# Mutating a minibinder against a cupin barrel protein

The target is the Cupin 2 conserved barrel domain protein from Sphaerobacteraceae.

Target sequence: MEREMTVVDLAELAASGGSGAIFARETADLDLNLVRFAPGSGVGEHVNREVDVAVIVLDGEGVLTVDGAEHPLRAGRATIIPKGVRRAIRATGDVPLVYVTVHRRRRRLWPSTPDRQA

Starting binder sequence: QKYKNYEFTFAFGTKIELEQISPNIYKFRARGQEYILVLDDKGKVAALYRLKDVSEKEIIEKYKKKPVVKIDLKEIKEFLEEWLKDYIG

A model of the two together, with the target as the first chain:
Amino acid sequence: MEREMTVVDLAELAASGGSGAIFARETADLDLNLVRFAPGSGVGEHVNREVDVAVIVLDGEGVLTVDGAEHPLRAGRATIIPKGVRRAIRATGDVPLVYVTVHRRRRRLWPSTPDRQA
Amino acid sequence: QKYKNYEFTFAFGTKIELEQISPNIYKFRARGQEYILVLDDKGKVAALYRLKDVSEKEIIEKYKKKPVVKIDLKEIKEFLEEWLKDYIG
């Protein structure tokens, strides 16, 4: 059971590089991810079917597209993307787009306690 | 008799290396954490565990299989891509 509390420096983690979800903390209730995209990169259209996803932008610029509608992203902007909608995110500025996602823990990836024999 | 490793690179820039640890079980690192991927008889996903929540030995014992399972690389890459996108937003 994840009861340990740690404090992390997200700006420091983002400065170390990487692409996509580069850091995570998960508890029984919440899943937090740090996401980084270099300029011009991003994640193409997809659907999250299980959870609503809060997105909180820390640095850089980008565009969130939801069902074809574009929403500018920059530091200080936040939204909650409902499950089931088509979305894409693209970094557009000249520095990396850095944001946090938070959602409830997904259940389909955490099977029940292991049985005796499969 | 030697286990194999596989590497995937996704359009969003993430790389995942699967390290085989038994005939049907792989370990990999993503998002700063380690995971155990278990394959079914067809080489597709049967289960995914976070290593922190389970014992590697217990998972190997639970899913032990005699023959080497041929991994379905296309199916596994598609699963991991969808799984990673869920965390990206």

All structures and binding effects here are model predictions, so experiments could tell a different story.

## K85G

The binder's Lys85, in its second helix, rests against the target's Val43 and His46. What does K85G do to binding?

It is predicted to impair binding severely, so the starting design remains the reference, the best design so far and the base for the next candidate. Gly85 only grazes His46. The lost side-chain contact probably matters, and glycine may also loosen the helix.

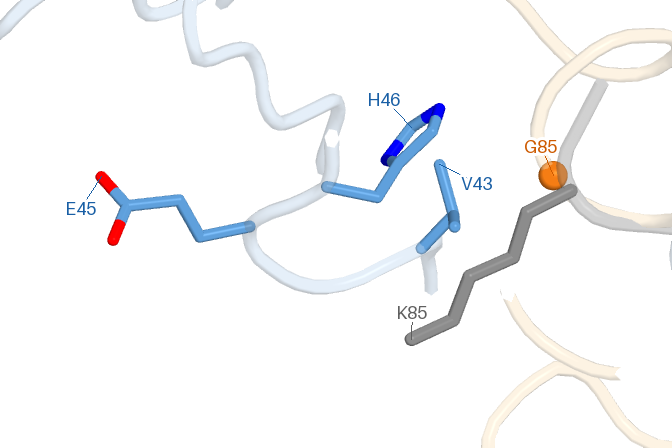
K85G beside target Val43, Glu45 and His46, with the old side chain gray, the new one orange and target residues blue. Each close-up shows one of several predicted models, with close polar atoms joined by dashes; the text goes by what most predictions agree on, which may be fewer bonds.

## I88M

In the same helix, Ile88 touches the target's Gly20, Phe37 and Val43, and its backbone hydrogen-bonds to Tyr99. Is I88M one to keep, cut or shrug at?

Keep: predicted binding improves, and this candidate becomes the reference. Met88 retains those contacts and also reaches the target's Ala21 and Val35, although binder Gln33 loses a hydrogen bond. The longer, flexible side chain likely fills this hydrophobic patch better than branched isoleucine.

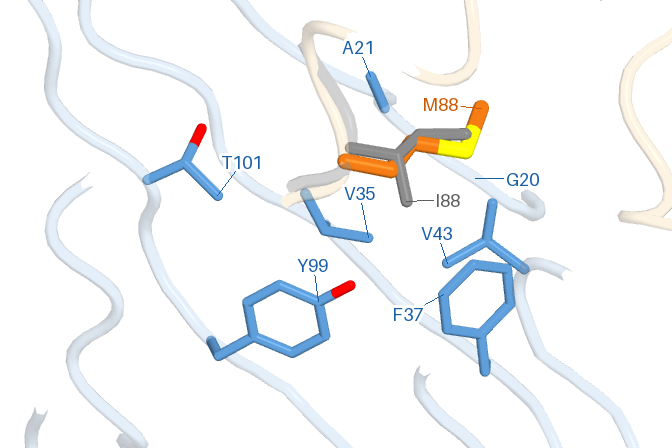
I88M among target Gly20, Ala21, Val35, Phe37 and Val43.

## F12W/Y87L/M88Q

The binder's loop residue Phe12 meets target Phe37, its Tyr87 lies against Asp31, Asn33 and His103, and its Met88 fills the hydrophobic patch. Does F12W/Y87L/M88Q hurt binding?

No, computed binding is essentially unchanged, and the reference stays. Trp12 keeps the same partners, while Leu87 loses Asp31 and His103. Gln88 covers methionine's patch and adds a hydrogen bond to the target's Ala21 backbone. Gains and losses may cancel.

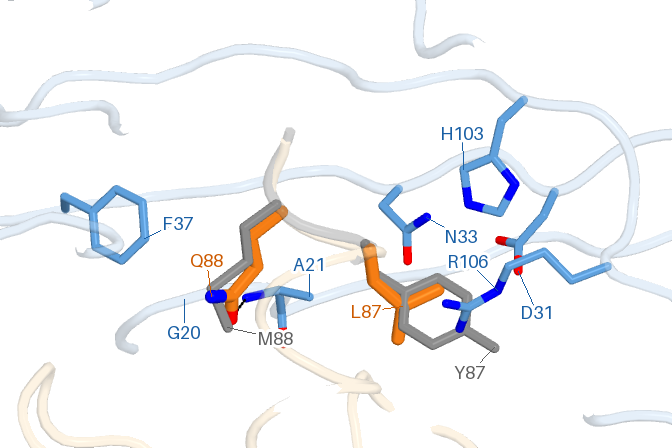
M88Q and Y87L near target Ala21, Asp31, Asn33, Phe37 and His103.

## K65R

Lys65 sits in a binder loop with no lasting target contact. Does K65R make this a weaker binder?

Not weaker, just equivalent in the prediction, and the mutation is left behind. Arg65 also stays clear of the target, as one might expect for a conservative swap outside the interface.

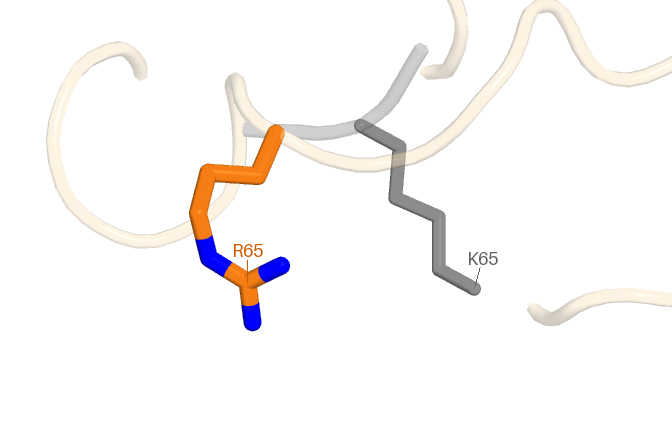
K65R, with the old binder overlaid on the new pose and no target residue close enough to draw.

## V54L

Val54, another binder loop residue, also lacks a steady partner. Could V54L give a tighter hold on the target?

No, the modelled hold stays similar, and valine remains. Leucine's extra carbon brings no stable contact with it.

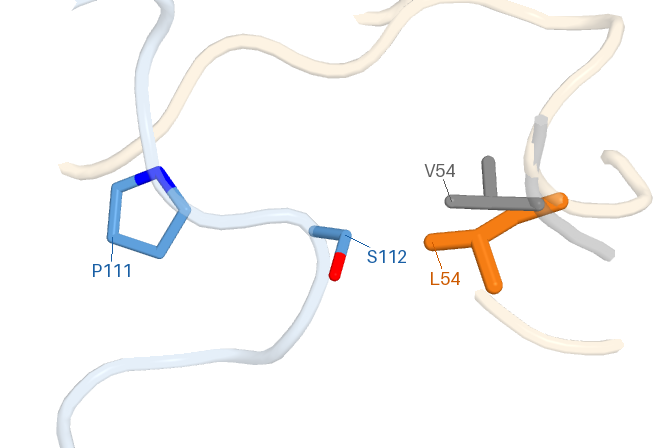
V54L near target Pro111 and Ser112.

## L48K

Leu48, on the binder's fifth strand, leans on Leu109 in a target loop. What does L48K do to binding?

It leaves predicted binding about the same and is not adopted. Lys48 gives up the contact, and the salt bridge from binder Asp53 to target Arg105 also disappears. Neither interaction seems essential.

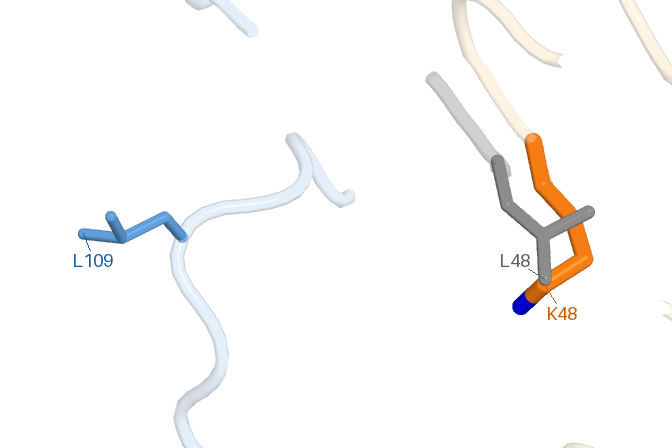
L48K beside target Leu109.

## F12Y/N24I/Y87G

Binder Phe12 touches target Phe37, while Asn24 sits in a loop off the interface. Tyr87 covers the target's Asp31, Asn33 and His103. What is the call on F12Y/N24I/Y87G: keep, cut or indifferent?

Cut: predicted binding worsens sharply. Tyr12 keeps its contacts and Ile24 makes none, but Gly87 retains only the backbone hydrogen bond to target Thr101. The binder shifts, and its Arg31 loses a salt bridge to target Asp31. Y87G is the likeliest culprit, though it is not tested alone. Since leucine was tolerated, this position may need some bulk or helix support more than a ring.

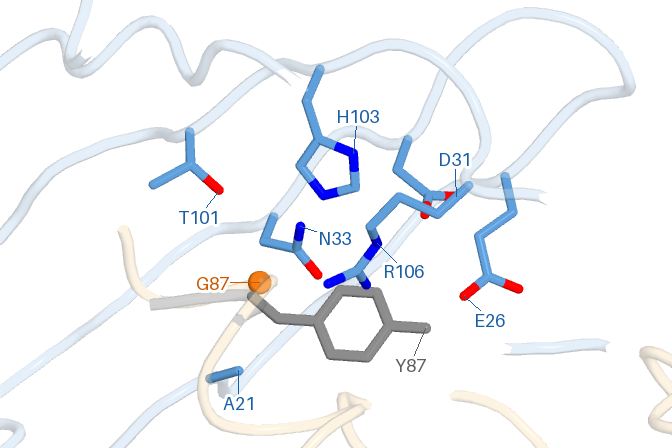
Y87G near target Asp31, Asn33, Thr101 and His103.

## D53W/F79I/K85Y

The binder's loop residue Asp53 pairs with target Arg105. In its second helix, Phe79 brushes target Leu109, and Lys85 lies over Val43 and His46. Does D53W/F79I/K85Y hurt binding?

Yes, it is predicted to hurt, and the candidate is dropped. Trp53 trades the salt bridge for contact with the target's Met1 and Arg105, Ile79 has no steady partner, and Tyr85 adds target Gly44. Touching more residues is no guarantee of improvement, and the contacts do not single out a cause.

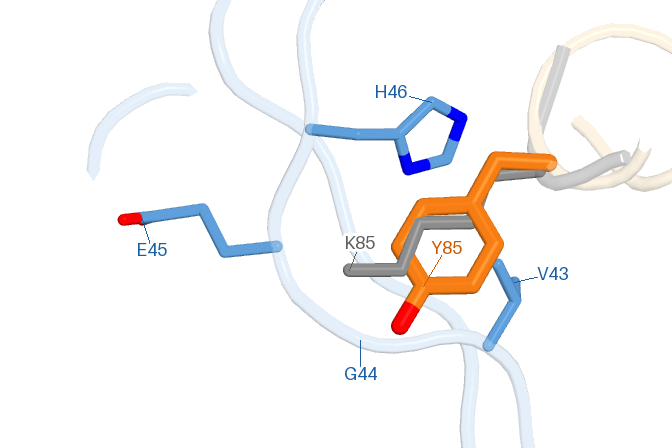
K85Y against target Val43, Gly44, Glu45 and His46.

## F12M/R31M/D53Q

Arg31, in a binder loop, forms salt bridges with the target's Glu26 and Asp31 and hydrogen bonds with Asn33 and Ala24. Binder Phe12 and Asp53 meet target Phe37 and Arg105, respectively. Does F12M/R31M/D53Q weaken the binder?

No, it comes out equivalent in the model, and the reference holds. Met12 keeps Phe37, while Gln53 makes only glancing contacts. Met31 loses arginine's polar side-chain interactions but keeps the backbone bond to Ala24 and gains target Phe23 as the binder repositions. New nonpolar contact may offset the missing salt bridges.

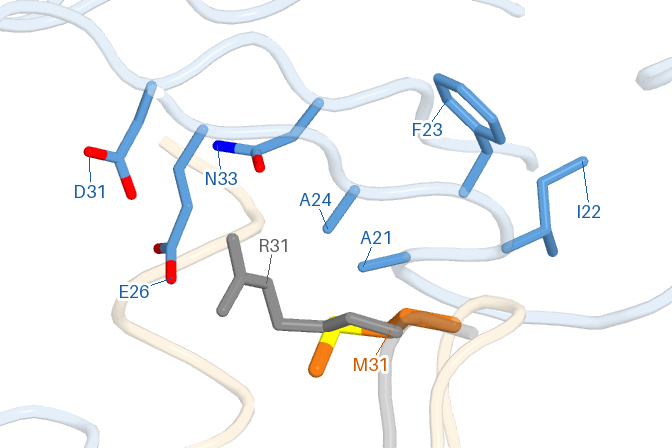
R31M near target Ala21, Phe23, Ala24, Glu26, Asp31 and Asn33.

## R50S

Arg50, on the binder's fifth strand, forms a salt bridge with target Glu26 but also sits near the positive Arg105. Could R50S tighten the hold?

No, the expected hold is similar, so arginine stays. Ser50 hardly reaches either residue, and binder Gln33 regains its hydrogen bond to the target's Ala24 backbone. Removing an attraction and a repulsion together may be an even trade.

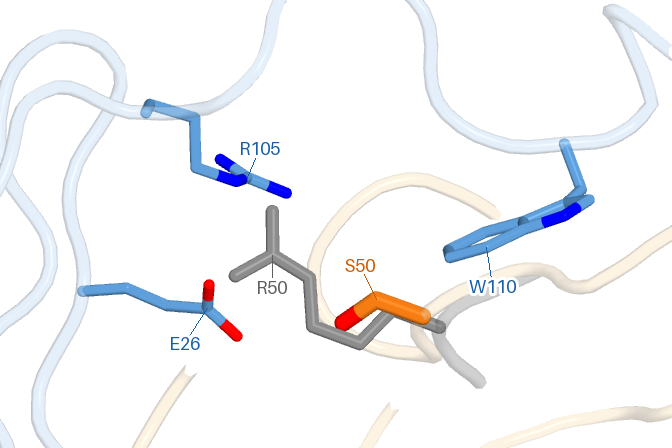
R50S near target Glu26, Arg105 and Trp110.

## F12S/R31W/G89Y

The binder's terminal Gly89 hydrogen-bonds through its backbone to target Arg87. Phe12 meets target Ser19 and Phe37, and Arg31 pairs with target Glu26 and Asp31. How does F12S/R31W/G89Y affect binding?

It greatly impairs predicted binding and is discarded. Ser12 loses Phe37 and its bond to Ser19, and Trp31 loses the salt bridges. The binder moves, with Tyr89 leaving Arg87 for the patch that Met88 occupies in the reference. That suggests a helix end pulled out of register, though any of the three mutations could contribute.

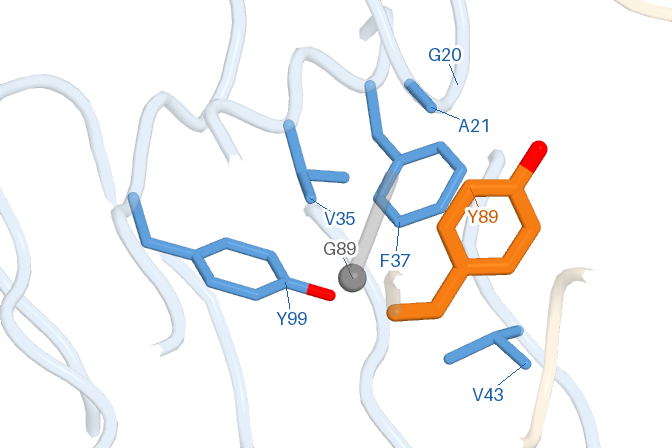
G89Y among target Gly20, Ala21, Val35, Phe37, Val43 and Tyr99, with the old binder overlaid on the new pose.

## D41L/R50Y/K62R

Binder Asp41 lies in a loop without a target partner, Arg50 pairs with target Glu26, and Lys62 in the first helix skims target Gln117. Should D41L/R50Y/K62R be kept, cut or treated as neutral?

Cut, because computed binding worsens. Tyr50 rests against Glu26 and Arg105 without a salt bridge, and the other two new residues make no lasting contact. Serine lost that bridge harmlessly, so tyrosine's bulk or the accompanying mutations are more plausible causes.

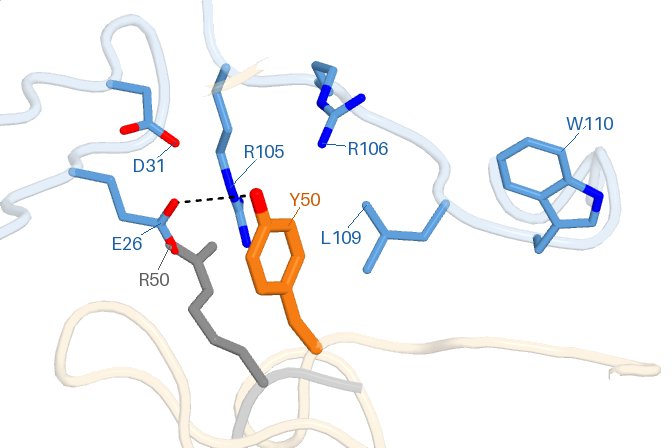
R50Y near target Glu26, Arg105 and Leu109.

## D40N/A47S/D53Q

The binder's Asp40 is in a loop off the interface, Ala47 on its fifth strand grazes target Leu109, and Asp53 pairs with target Arg105. Does D40N/A47S/D53Q harm binding?

No, predicted binding hardly moves, and the reference is unchanged. Asn40 and Ser47 have no steady partners, and Gln53 only brushes Arg105. Once again, that salt bridge looks dispensable.

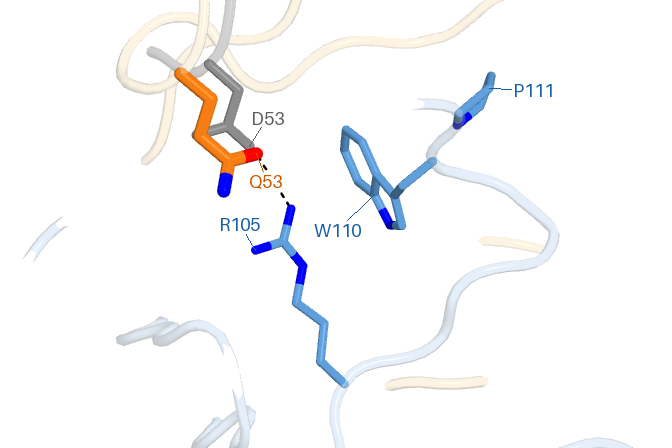
D53Q near target Arg105, Trp110 and Pro111.

## M88E

Binder Met88 nestles among the target's Gly20, Ala21, Val35, Phe37 and Val43. Does M88E make for a weaker binder?

Yes, a far weaker one by prediction, so methionine stays. Glu88 loses Ala21 and Val35. Elsewhere, binder Phe12 comes off Phe37, and Arg31 loses its backbone bond to target Ala24. Similarly shaped but neutral glutamine was tolerated alongside other mutations, which points to the cost of burying a charge in a nonpolar patch.

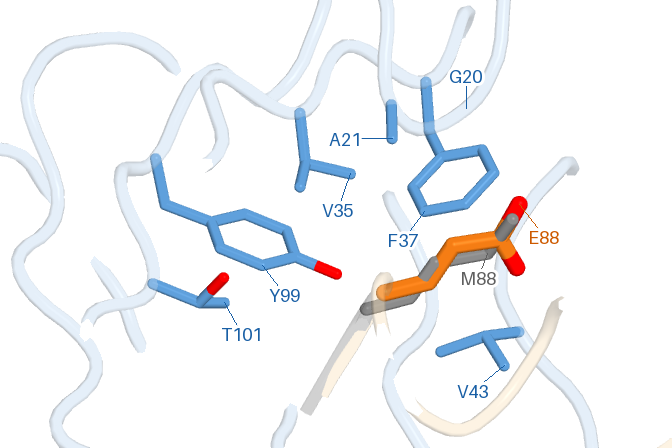
M88E among target Gly20, Ala21, Val35, Phe37 and Val43.

## A47D/E82A/D86Q

In the binder's second helix, Asp86 touches the target's Asn48 and Arg106 and hydrogen-bonds to both through its backbone, while Glu82 has no steady partner. Ala47 just reaches target Leu109. Could A47D/E82A/D86Q give a tighter hold?

Yes, the predicted hold is tighter, and all three mutations join Met88 in the new reference. Gln86 keeps aspartate's contacts and adds target Pro111. Asp47 grazes target Trp110, and Ala82 stays off the interface. Glutamine's reach may help, and alanine and glutamine both suit helices, but this candidate cannot divide the credit.

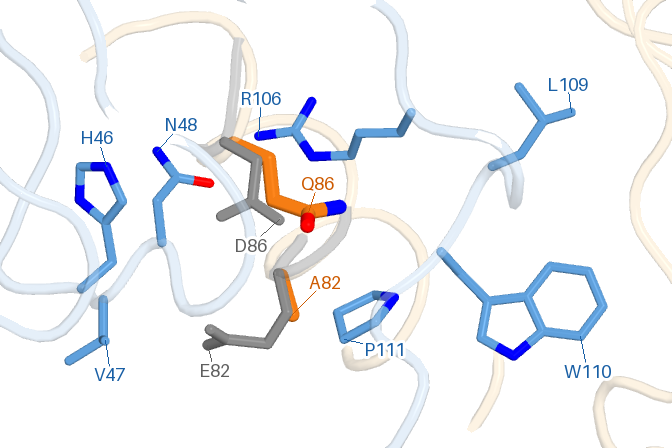
D86Q and E82A with target Asn48, Arg106, Trp110 and Pro111.

## F79Y

In the new reference, binder Phe79 lies against target Trp110. What does F79Y do to binding?

It leaves modelled binding essentially unchanged, and phenylalanine stays. Tyr79 only skims target Pro111, and binder Leu48 also loses Trp110. A new hydrogen bond from binder Arg50 to the target's Arg106 backbone may compensate.

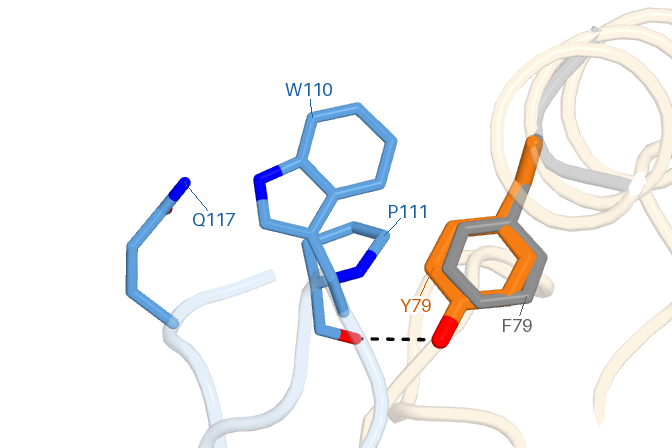
F79Y near target Trp110, Pro111 and Gln117.

## Y35I/F79V/Q86D

Tyr35, on the binder's fourth strand, touches target Leu109. Phe79 meets target Trp110, and Gln86 meets Asn48, Arg106 and Pro111. Is Y35I/F79V/Q86D a keep, a cut or a toss-up?

A cut: binding is predicted to worsen. Ile35 and Val79 keep their partners, while Asp86 no longer reaches Pro111. This fits a benefit from glutamine at 86, although shrinking two aromatic residues at once could also be responsible.

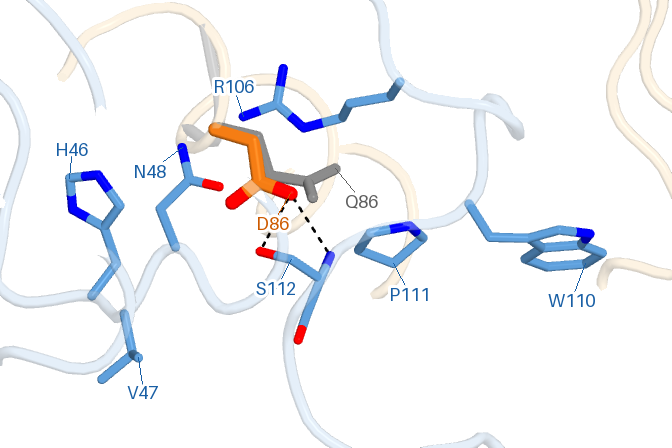
Q86D near target Asn48, Arg106 and Pro111.

## D53Y/F79Y/K85R

Binder Asp53 pairs with target Arg105, Phe79 touches target Trp110, and Lys85 rests on target Val43 and His46. Does D53Y/F79Y/K85R hurt binding?

Yes, computed binding suffers, and the reference stands. Tyr53 leaves Arg105 for target Met1, Tyr79 adds target Pro114 and Arg116, and Arg85 keeps lysine's contacts. Binder Arg31 also loses its salt bridge to Glu26. F79Y alone was neutral, so suspicion falls on the other two mutations or on the combination.

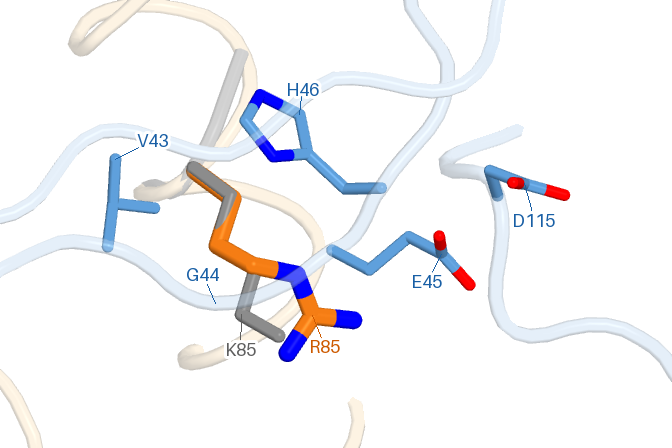
K85R near target Val43, Gly44, Glu45, His46 and Asp115.

## F12Y/K85R/G89A

The binder's Phe12 contacts target Ser19 and Phe37, its Lys85 contacts Val43 and His46, and its Gly89 bonds to Arg87. Is the binder weaker with F12Y/K85R/G89A?

Yes, it is predicted to be weaker, and the mutations are not kept. All three positions retain their partners, with Tyr12 adding target Gly20 and Ala89 adding target Ile89. However, binder Met88 loses Ala21 and Leu48 loses Trp110. Extra bulk may slightly unseat the helix end, though no single mutation can be blamed.

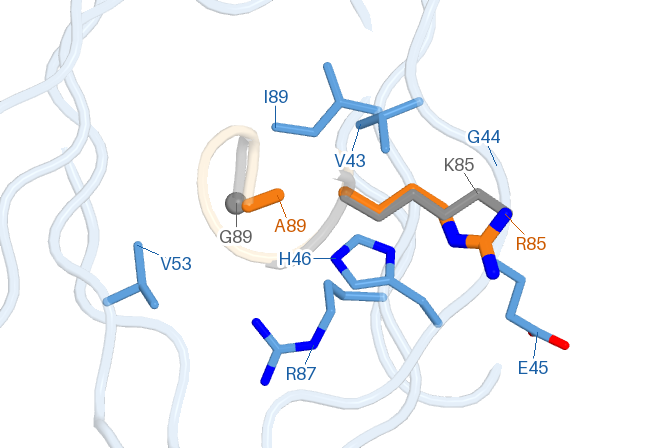
G89A and K85R near target Val43, His46, Arg87 and Ile89.

## The final design: A47D/E82A/D86Q/I88M

The best design combines I88M with A47D/E82A/D86Q, and its predicted binding is far better than that of the starting binder.

Final sequence: QKYKNYEFTFAFGTKIELEQISPNIYKFRARGQEYILVLDDKGKVADLYRLKDVSEKEIIEKYKKKPVVKIDLKEIKEFLEAWLKQYMG

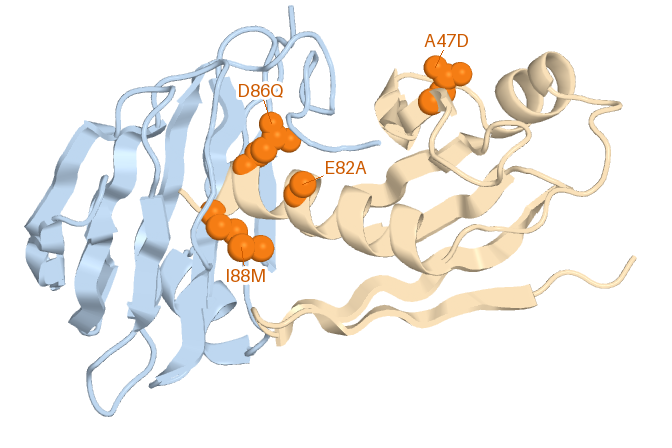
The whole final complex, with the target pale blue, the binder pale orange and the side chains of A47D/E82A/D86Q/I88M as orange spheres.

## What this target wants from a binder

The predictions favor a binder anchored by the end of its second helix, positions 85 to 89, whose backbone hydrogen-bonds to the target's His46, Asn48, Arg106, Thr101, Tyr99 and Arg87. The clearest preference is at binder position 88, for a long, flexible, uncharged side chain such as methionine that reaches the target's Ala21, Val35, Phe37 and Val43.

Around that anchor, the predictions favor lysine at 85, since glycine is very costly and every combination containing tyrosine or arginine there fares worse. They also lean toward glutamine at 86, a substantial side chain such as tyrosine or leucine at 87, and glycine at 89. Those three preferences rest on combined mutations, and Gln86 earns its place together with Asp47 and Ala82.

Binder Phe12 and Arg31 support the anchor near the target's Ser19 and Ala24, and appear to accept substitutes that preserve their backbone hydrogen bonds. Binder Tyr35, Leu48, Phe79 and Trp83 offer a nonpolar surface to the target's Leu109 and Trp110, with some room for variation. The salt bridges from binder positions 31, 50 and 53 seem replaceable, and lone conservative swaps outside the interface bring no predicted gain.

Above all, the predictions argue against a negative charge at 88 and glycine at 85. Less directly, they also warn against glycine at 87 and bulky aromatic replacements at 31, 50, 53 and 89.